# Mutating a minibinder against RecX

The target is the regulatory protein RecX from Salibacter.

Target sequence: MSFGKQHVYTVQQALTKAMKYCAYQERCQSEVYKKLRDWGMSHNDSEEVLAELISDNFINEERYTEAFVRGKLRSKGWGKLKISYKLKEKQISNYNIDHALKHIEQEEYLSILEREAKTKLKLINSKPDREKKASLLRFLQSKGFENNLIWDWINNNL

Starting minibinder: QASEEERRRERRRARRIARRLFRLIRELYGEAYRTNNPEAREAYFSVAGKLFEALKLLKQLLRRQ

This is the structural model for those sequences.
Amino acid sequence: MSFGKQHVYTVQQALTKAMKYCAYQERCQSEVYKKLRDWGMSHNDSEEVLAELISDNFINEERYTEAFVRGKLRSKGWGKLKISYKLKEKQISNYNIDHALKHIEQEEYLSILEREAKTKLKLINSKPDREKKASLLRFLQSKGFENNLIWDWINNNL
Amino acid sequence: QASEEERRRERRRARRIARRLFRLIRELYGEAYRTNNPEAREAYFSVAGKLFEALKLLKQLLRRQ
């Protein structure tokens, strides 16, 4: 097994690498910091590069958080609880998390919950009604939807 | 001799251009990821790489001011 570190980079060399890393995809501060450390940069040099990227808006925590929320909601069908948990793991501030979650339109959110529920029901349609409800509840909870919304949907659709 | 305010305005304009360039590079990488056409994918990567070299030059010039 190889070690991941082959070269000591100057701050300017690391900045160039980090700029490209950020250009490939939206990145949050913790992601870029970890990458800089993986490249062998010291804490202080990593913070210097990070500050430069923030100053030039190549990293923006609010922009990252909005993109993460939209992507996980629409592509993965995650509910707000799972999205919030994952963003906290990425060290995103509670302010940015709350702000981004408030931008989700309720109608869109409920439509995605319904899509996930209907997709799951197709897989368990042959089960008895009680078992269907339990399985659906567990599935939608694992996707991070709020219990009151899950039960509202179950009670009106099953 | 240019005034300090004129130099500040020039730096602000150059930074706006750098930010626009960065966004375009990211857009090209996004298109390269999404396309199913290998020739288009290679073209998107190539153009993004050339624009990235231009971004590096612009950043170097900004640092010298």
């Amino acid at each position: 097994m190889s070690f991941g570190k082959q070269h000591v980079y100057t701050v300017q060399q690391a900045l160039t690498k980090a700029m490209k890393y950020c250009a490939y995809q939206e990145r949050c501060q913790s992601e870029v910091y970890k990458k800089l450390r993986d490249w062998g940069m010291s804490h202080n040099d990593s913070e210097e590069v990070l500050a430069e990227l923030i100053s030039d808006n190549f990293i923006n925590e609010e922009r990252y958080t909005e993109a993460f929320v939209r992507g996980k909601l629409r592509s993965k069908g995650w509910g707000k609880l799972k999205i919030s948990y994952k963003l906290k793991e990425k060290q995103i501030s509670n302010y940015n998390i709350d702000h981004a979650l408030k931008h989700i339109e309720q109608e869109e959110y409920l439509s995605i919950l319904e899509r996930e529920a209907k997709t799951k029901l197709k897989l368990i349609n042959s089960k008895p009604d009680r078992e269907k409800k339990a399985s659906l509840l567990r599935f939608l909870q694992s996707k991070g939807f709020e219990n009151n919304l899950i039960w509202d949907w179950i009670n009106n659709n099953l | 001799q240019a005034s300090e305010e004129e130099r500040r305005r020039e730096r602000r304009r150059a930074r706006r251009i750098a930010r626009r360039l960065f966004r375009l590079i990211r857009e090209l990488y996004g298109e390269a990821y999404r396309t199913n056409n290998p020739e288009a994918r290679e073209a998107y990567f190539s153009v993004a790489g050339k624009l990235f070299e231009a971004l590096k030059l612009l950043k170097q010039l900004l640092r010298r001011q």

All structures and binding effects described here are computed predictions rather than measurements.

## Round 1: F52W/R63S

F52W/R63S is far inferior to the starting design by the score. Both positions lie in the binder's second helix, where Phe52 rests against the target's Thr16, Met19 and Lys20, and Arg63 hydrogen-bonds to the target's Gln12. The variant has no reliable predicted binding mode. Tryptophan may be too bulky, or serine too short, but the pair cannot separate these explanations.

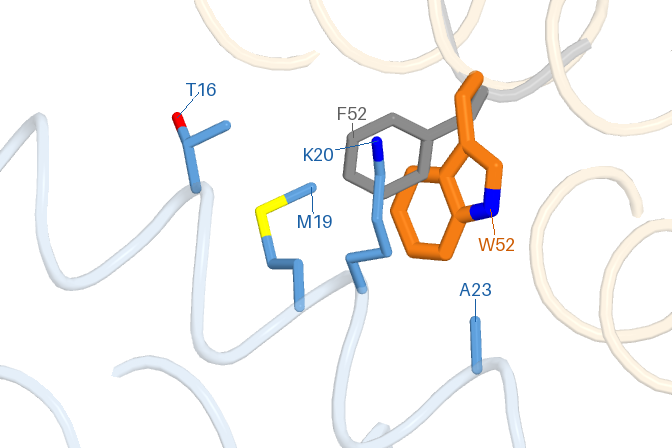
F52W overlaid on the earlier pose, with the old side chain gray, the new one orange and the target's Thr16, Met19, Lys20 and Ala23 blue. These views use one predicted model apiece and draw its polar contacts as dashes; some don't hold up in repeat predictions, and the text doesn't count them.

## Round 2: R19Q

R19Q is superior by the score and becomes the running best. In the binder's first helix, Arg19 hydrogen-bonds to the backbone of the target's Ser55 and Asp56. Glutamine keeps the bond and the packing at Asp56 but gives up Ser55. The contacts alone do not explain the gain, though a neutral amide may be easier to accommodate on this arginine-rich helix.

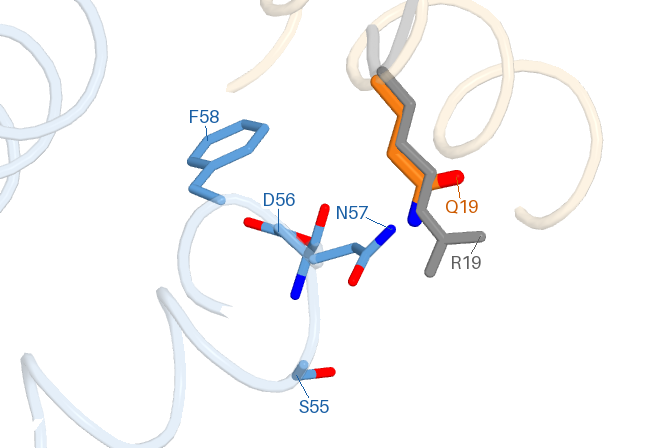
R19Q beside the target's Ser55, Asp56, Asn57 and Phe58.

## Round 3: R15K

R15K is level with the running best by the score and is not kept. On the first helix, lysine preserves the arginine's salt bridge to the target's Asp56, packs against that residue and adds a hydrogen bond to the target's Ser55. Extra contacts at an already paired charge need not improve a design.

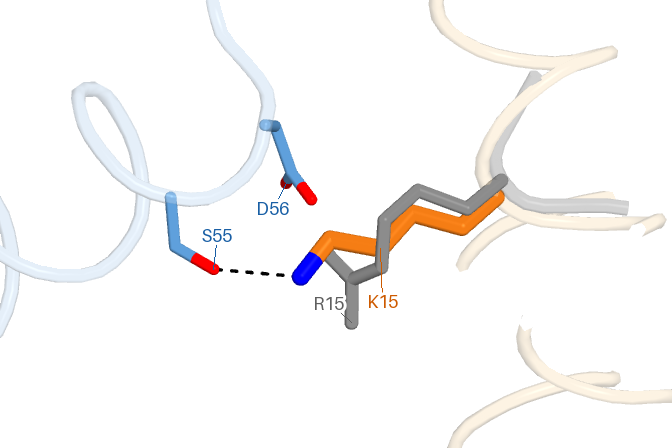
R15K with the target's Ser55 and Asp56.

## Round 4: L55K

By the score, L55K is far inferior to the running best. The binder's Leu55, in the second helix, nestles against the target's Met19 and Phe58, and with lysine no dependable complex is predicted. A likely reason is that a charged group is costly to bury against these nonpolar side chains.

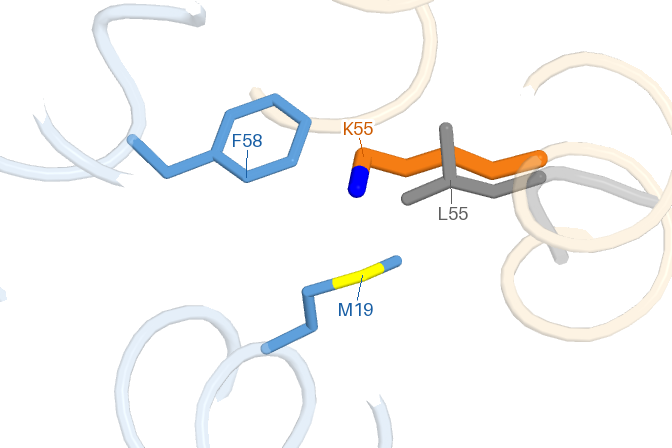
L55K overlaid on the earlier pose, near the target's Met19 and Phe58.

## Round 5: L55Y

L55Y also proves far inferior by the score, leaving the binder's placement uncertain. Tyrosine offers plenty of nonpolar surface, but its rigid ring and hydroxyl probably fit poorly where leucine meets the target's Met19 and Phe58. Shape appears to matter along with hydrophobicity.

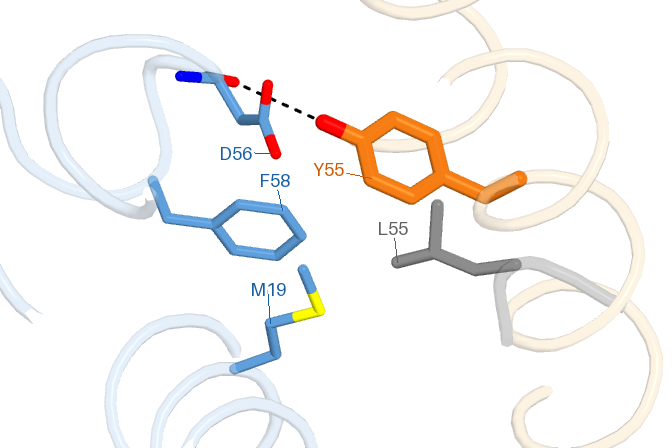
L55Y among the target's Met19, Asp56 and Phe58.

## Round 6: F22P/R63N

The score rates F22P/R63N far inferior, and no convincing pose emerges. In the running best, the first-helix Phe22 lies against the target's Cys22, Ala23 and Phe58, while the binder's Arg63 reaches the target's Gln12 and Glu52. Proline removes the ring and a backbone hydrogen-bond donor that helices rely on, and asparagine cannot form the salt bridge to Glu52. Either could contribute.

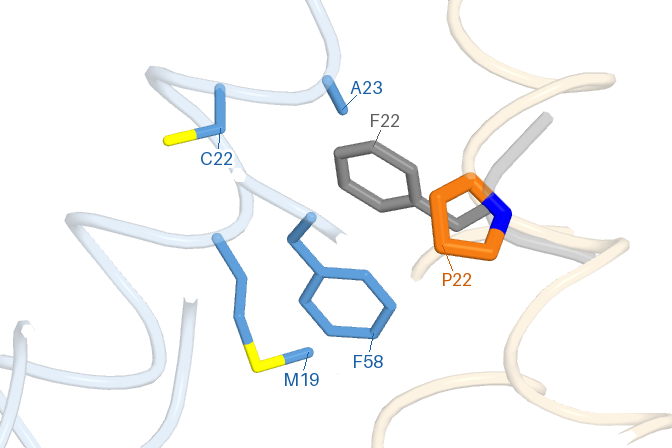
F22P overlaid on the earlier pose, facing the target's Met19, Cys22, Ala23 and Phe58.

## Round 7: L55A

L55A is far inferior by the score, again without a trustworthy pose. Alanine is nonpolar and suits a helix, but is probably too small to reach the target's Met19 and Phe58. With charged, larger and smaller replacements all faring badly, this site seems to need a close hydrophobic fit.

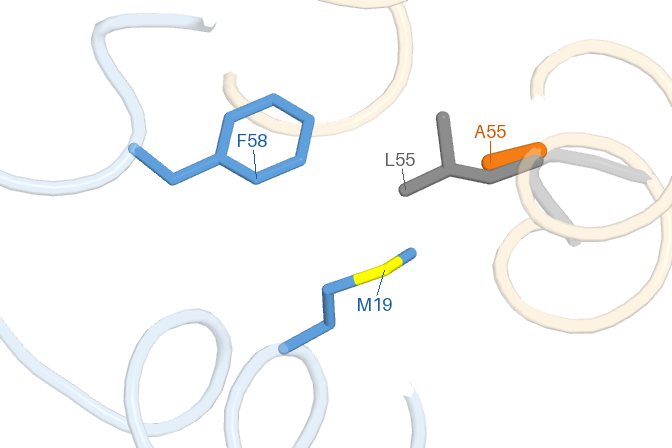
L55A overlaid on the earlier pose, opposite the target's Met19 and Phe58.

## Round 8: Y33R

Y33R comes out superior by the score and joins R19Q in the running best. Tyr33, late in the binder's first helix, has no lasting contact with the target. Arginine lies along the target's Tyr24 and hydrogen-bonds to its backbone. The binder's Arg26 also gains packing on the target's Gln25 and a bond to the backbone of Phe58. The long, flexible side chain plausibly helps by extending the interface.

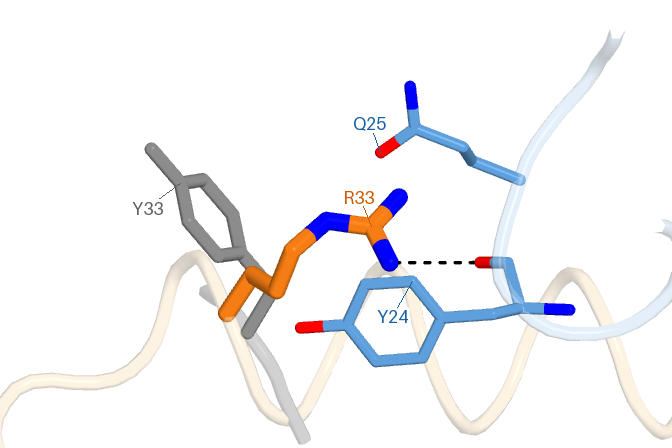
Y33R next to the target's Tyr24 and Gln25.

## Round 9: F22Y/R33P

Against the new running best, F22Y/R33P is far inferior by the score, and its docking is unresolved. Tyrosine adds a hydroxyl to the ring that meets the target's Cys22, Ala23 and Phe58. Proline removes the arginine that engages the target's Tyr24 and may distort the first helix. Since both change together, tyrosine's own effect remains unknown.

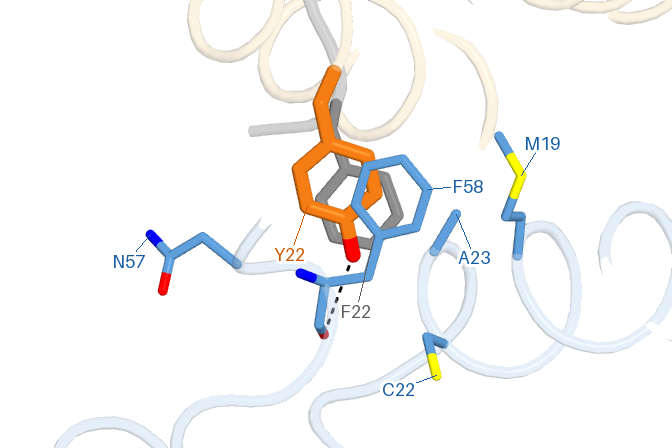
F22Y with the target's Met19, Cys22, Ala23, Asn57 and Phe58.

## Round 10: G49E

G49E leaves the score about where it was, so glycine stays. This second-helix position has no steady contact until glutamate forms a salt bridge with the target's Lys20. The charges are complementary, but such a pair may gain little over each partner's interaction with water.

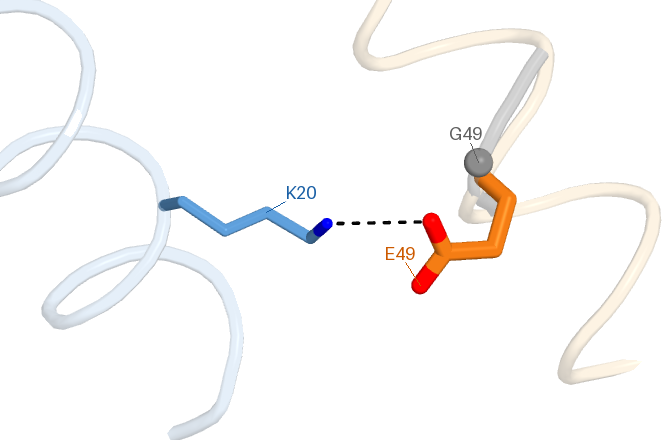
G49E and the target's Lys20.

## Round 11: Y29L/F52N

Y29L/F52N is far inferior by the score and yields no credible complex. It removes an aromatic ring from each binder helix: Tyr29 covers the target's Ala23 and Tyr24, and Phe52 covers the target's Met19 and Lys20. Smaller leucine and polar asparagine probably cannot replace that packing, although their separate costs are unknown.

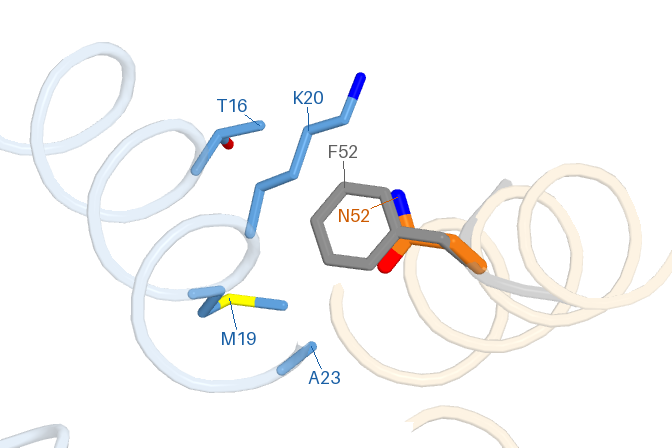
F52N overlaid on the earlier pose, near the target's Thr16, Met19, Lys20 and Ala23.

## Round 12: Q19I/K59R

The score places Q19I/K59R as inferior to the running best. Isoleucine loses the glutamine's hydrogen bond to the backbone of the target's Asp56 and only grazes that residue. On the second helix, Arg59 keeps the lysine's contacts with the target's Met19, Glu52 and Asp56 and adds Phe58. The binder's Arg63 gains a salt bridge to Glu52, while its Arg23 approaches the like charge of the target's Arg63. The lost hydrogen bond is a plausible cause, but neither mutation is isolated.

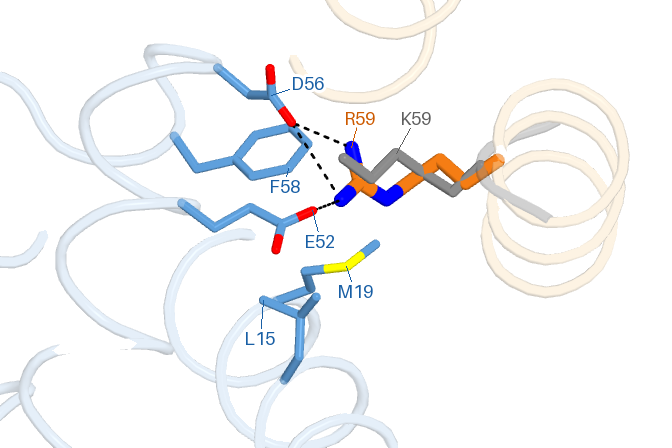
K59R among the target's Leu15, Met19, Glu52, Asp56 and Phe58.

## Round 13: R15K/R26Q

R15K/R26Q is superior by the score, and both mutations enter the running best. Lys15 again engages the target's Ser55 and Asp56. Midway along the first helix, Arg26 forms a salt bridge with the target's Glu26 but sits close to the target's positive Arg63. Glutamine hydrogen-bonds to Glu26 instead and keeps the contacts with Ala23 and the Cys22 backbone, while losing Gln25 and Phe58. The binder's Arg23 takes over the salt bridge, though it too lies against the target's Arg63.

R15K alone made little difference in an earlier design, which points toward R26Q without proving it responsible. The gain may reflect a better arrangement of charges around the target's Glu26 and Arg63.

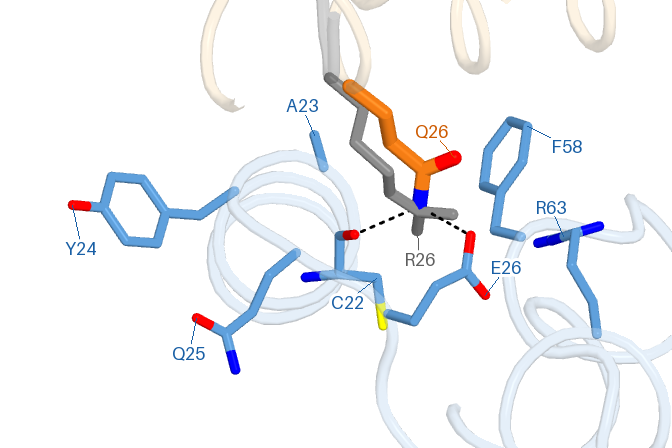
R26Q with the target's Cys22, Ala23, Glu26, Phe58 and Arg63.

## Round 14: Q19L/F22I

By the score, Q19L/F22I is far inferior. Leu19 cannot make the glutamine's bond to the target's Asp56 backbone and merely brushes the target's Asn57 and Arg63. Ile22 retains Phe58 but loses Cys22 and Ala23. The binder's Lys15 and Arg23 also lose their salt bridges, and new packing by its Ile25, Gln26 and Phe52 does not compensate. The two mutations together seem to shift how the first helix sits.

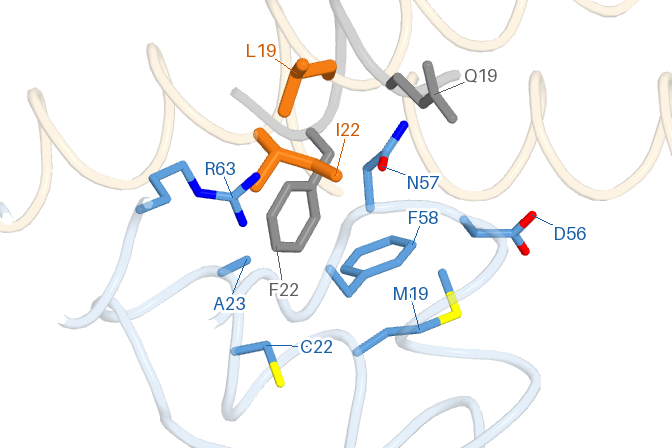
Q19L/F22I facing the target's Cys22, Ala23, Asp56, Asn57, Phe58 and Arg63.

## Round 15: A54L

A54L is comparable to the running best by the score and is not adopted. Although it neighbors the binder's sensitive Leu55, this second-helix position makes no persistent target contact with either side chain. Adjacent residues in a helix point about 100 degrees apart, so the added bulk probably faces away from the interface.

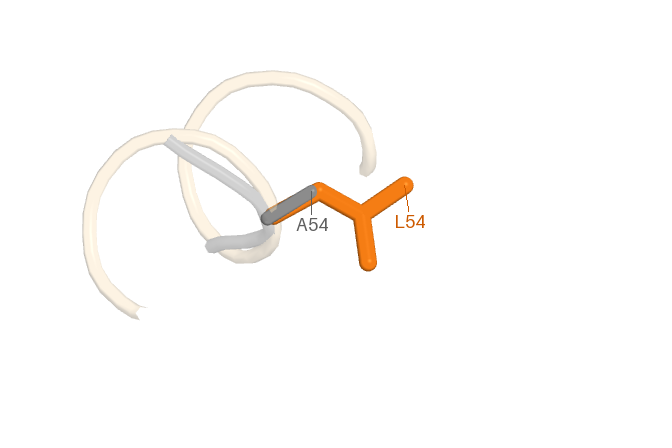
A54L, with no target residue close enough to be drawn.

## Round 16: Y29R

Y29R turns out far inferior by the score. Arginine still lies against the target's Tyr24 but loses the tyrosine's contact with Ala23. A flat ring probably covers this patch better than a flexible, charged chain. The same swap helped at binder position 33, where the tyrosine had no steady contact to lose.

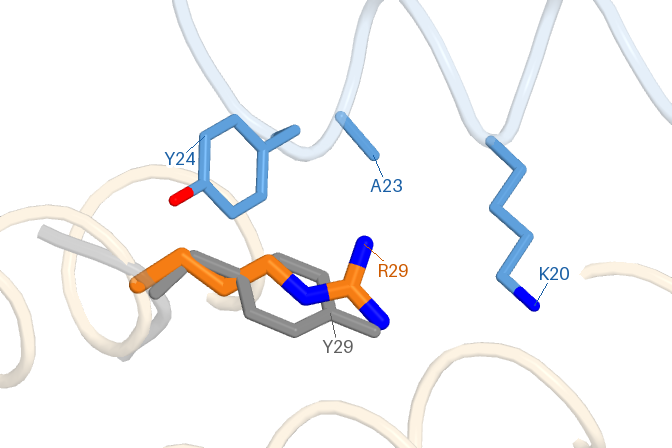
Y29R near the target's Lys20, Ala23 and Tyr24.

## Round 17: K15N

K15N makes little difference to the score, and lysine stays. The shorter asparagine loses the contacts with the target's Ser55 and Asp56, and the binder's Lys59 lets go of the target's Met19 and Glu52. These interactions apparently contribute little to predicted binding, consistent with the indifferent result of R15K alone.

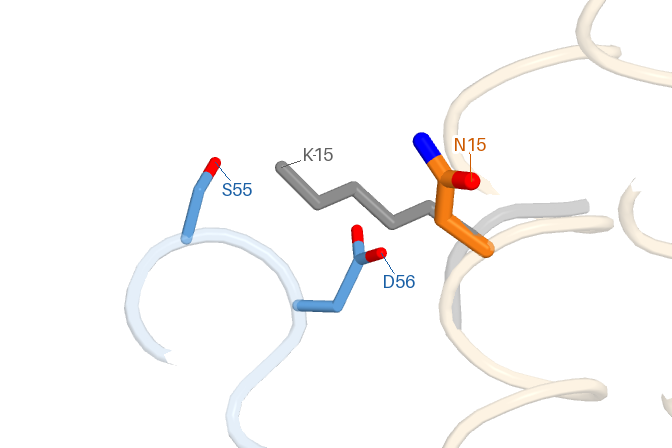
K15N opposite the target's Ser55 and Asp56.

## Round 18: K56N

K56N roughly ties with the running best by the score and is not carried forward. On the second helix, the lysine's packing against the target's Thr16 gives way to a hydrogen bond, and the binder's Phe52 gains contact with Thr16. Either polar side chain seems adequate here.

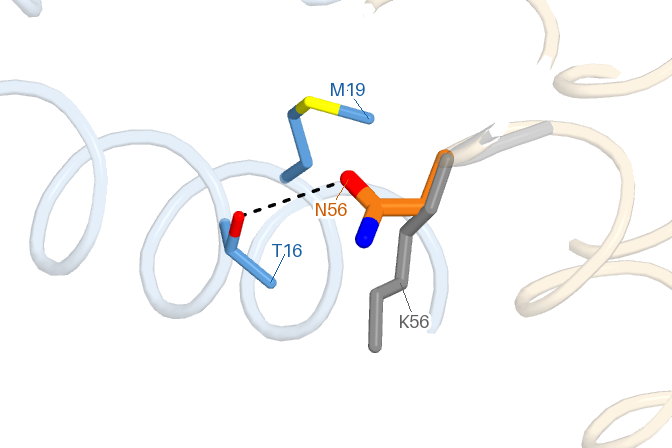
K56N beside the target's Thr16 and Met19.

## The final design and what RecX asks of a binder

The best design overall comes from round 13 and carries R15K/R19Q/R26Q/Y33R. It is far superior to the start by the score, and its interface is predicted with confidence.

Final sequence: QASEEERRRERRRAKRIAQRLFRLIQELYGEARRTNNPEAREAYFSVAGKLFEALKLLKQLLRRQ

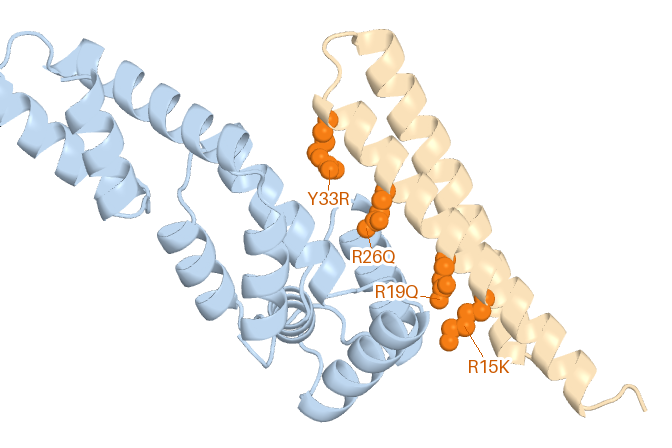
The whole final complex, with the target pale blue, the binder pale orange and the side chains that differ from the start as orange spheres.

The predictions favor a closely fitted hydrophobic center over the target's Met19, Cys22, Ala23, Tyr24 and Phe58. The clearest requirements are a medium-sized aliphatic side chain, leucine, at binder position 55 and an aromatic one, tyrosine, at 29. Phenylalanines at 22 and 52 also look worth keeping, although they were only changed alongside other residues.

Around this center, the predictions favor polar side chains that reach the target's backbone: glutamine at binder position 19 for Asp56, glutamine at 26 for Cys22 and arginine at 33 for Tyr24. The binder's Arg23, Lys59 and Arg63 pair with the target's acidic residues, but their individual worth is untested. Binder positions 15, 49, 54 and 56 tolerate the substitutions tried without gaining from them.

The changes to avoid, on these predictions, are charge or altered size at binder position 55 and arginine at 29. Prolines in the first helix and aliphatic residues at 19 are also suspect, though that evidence comes only from paired mutations.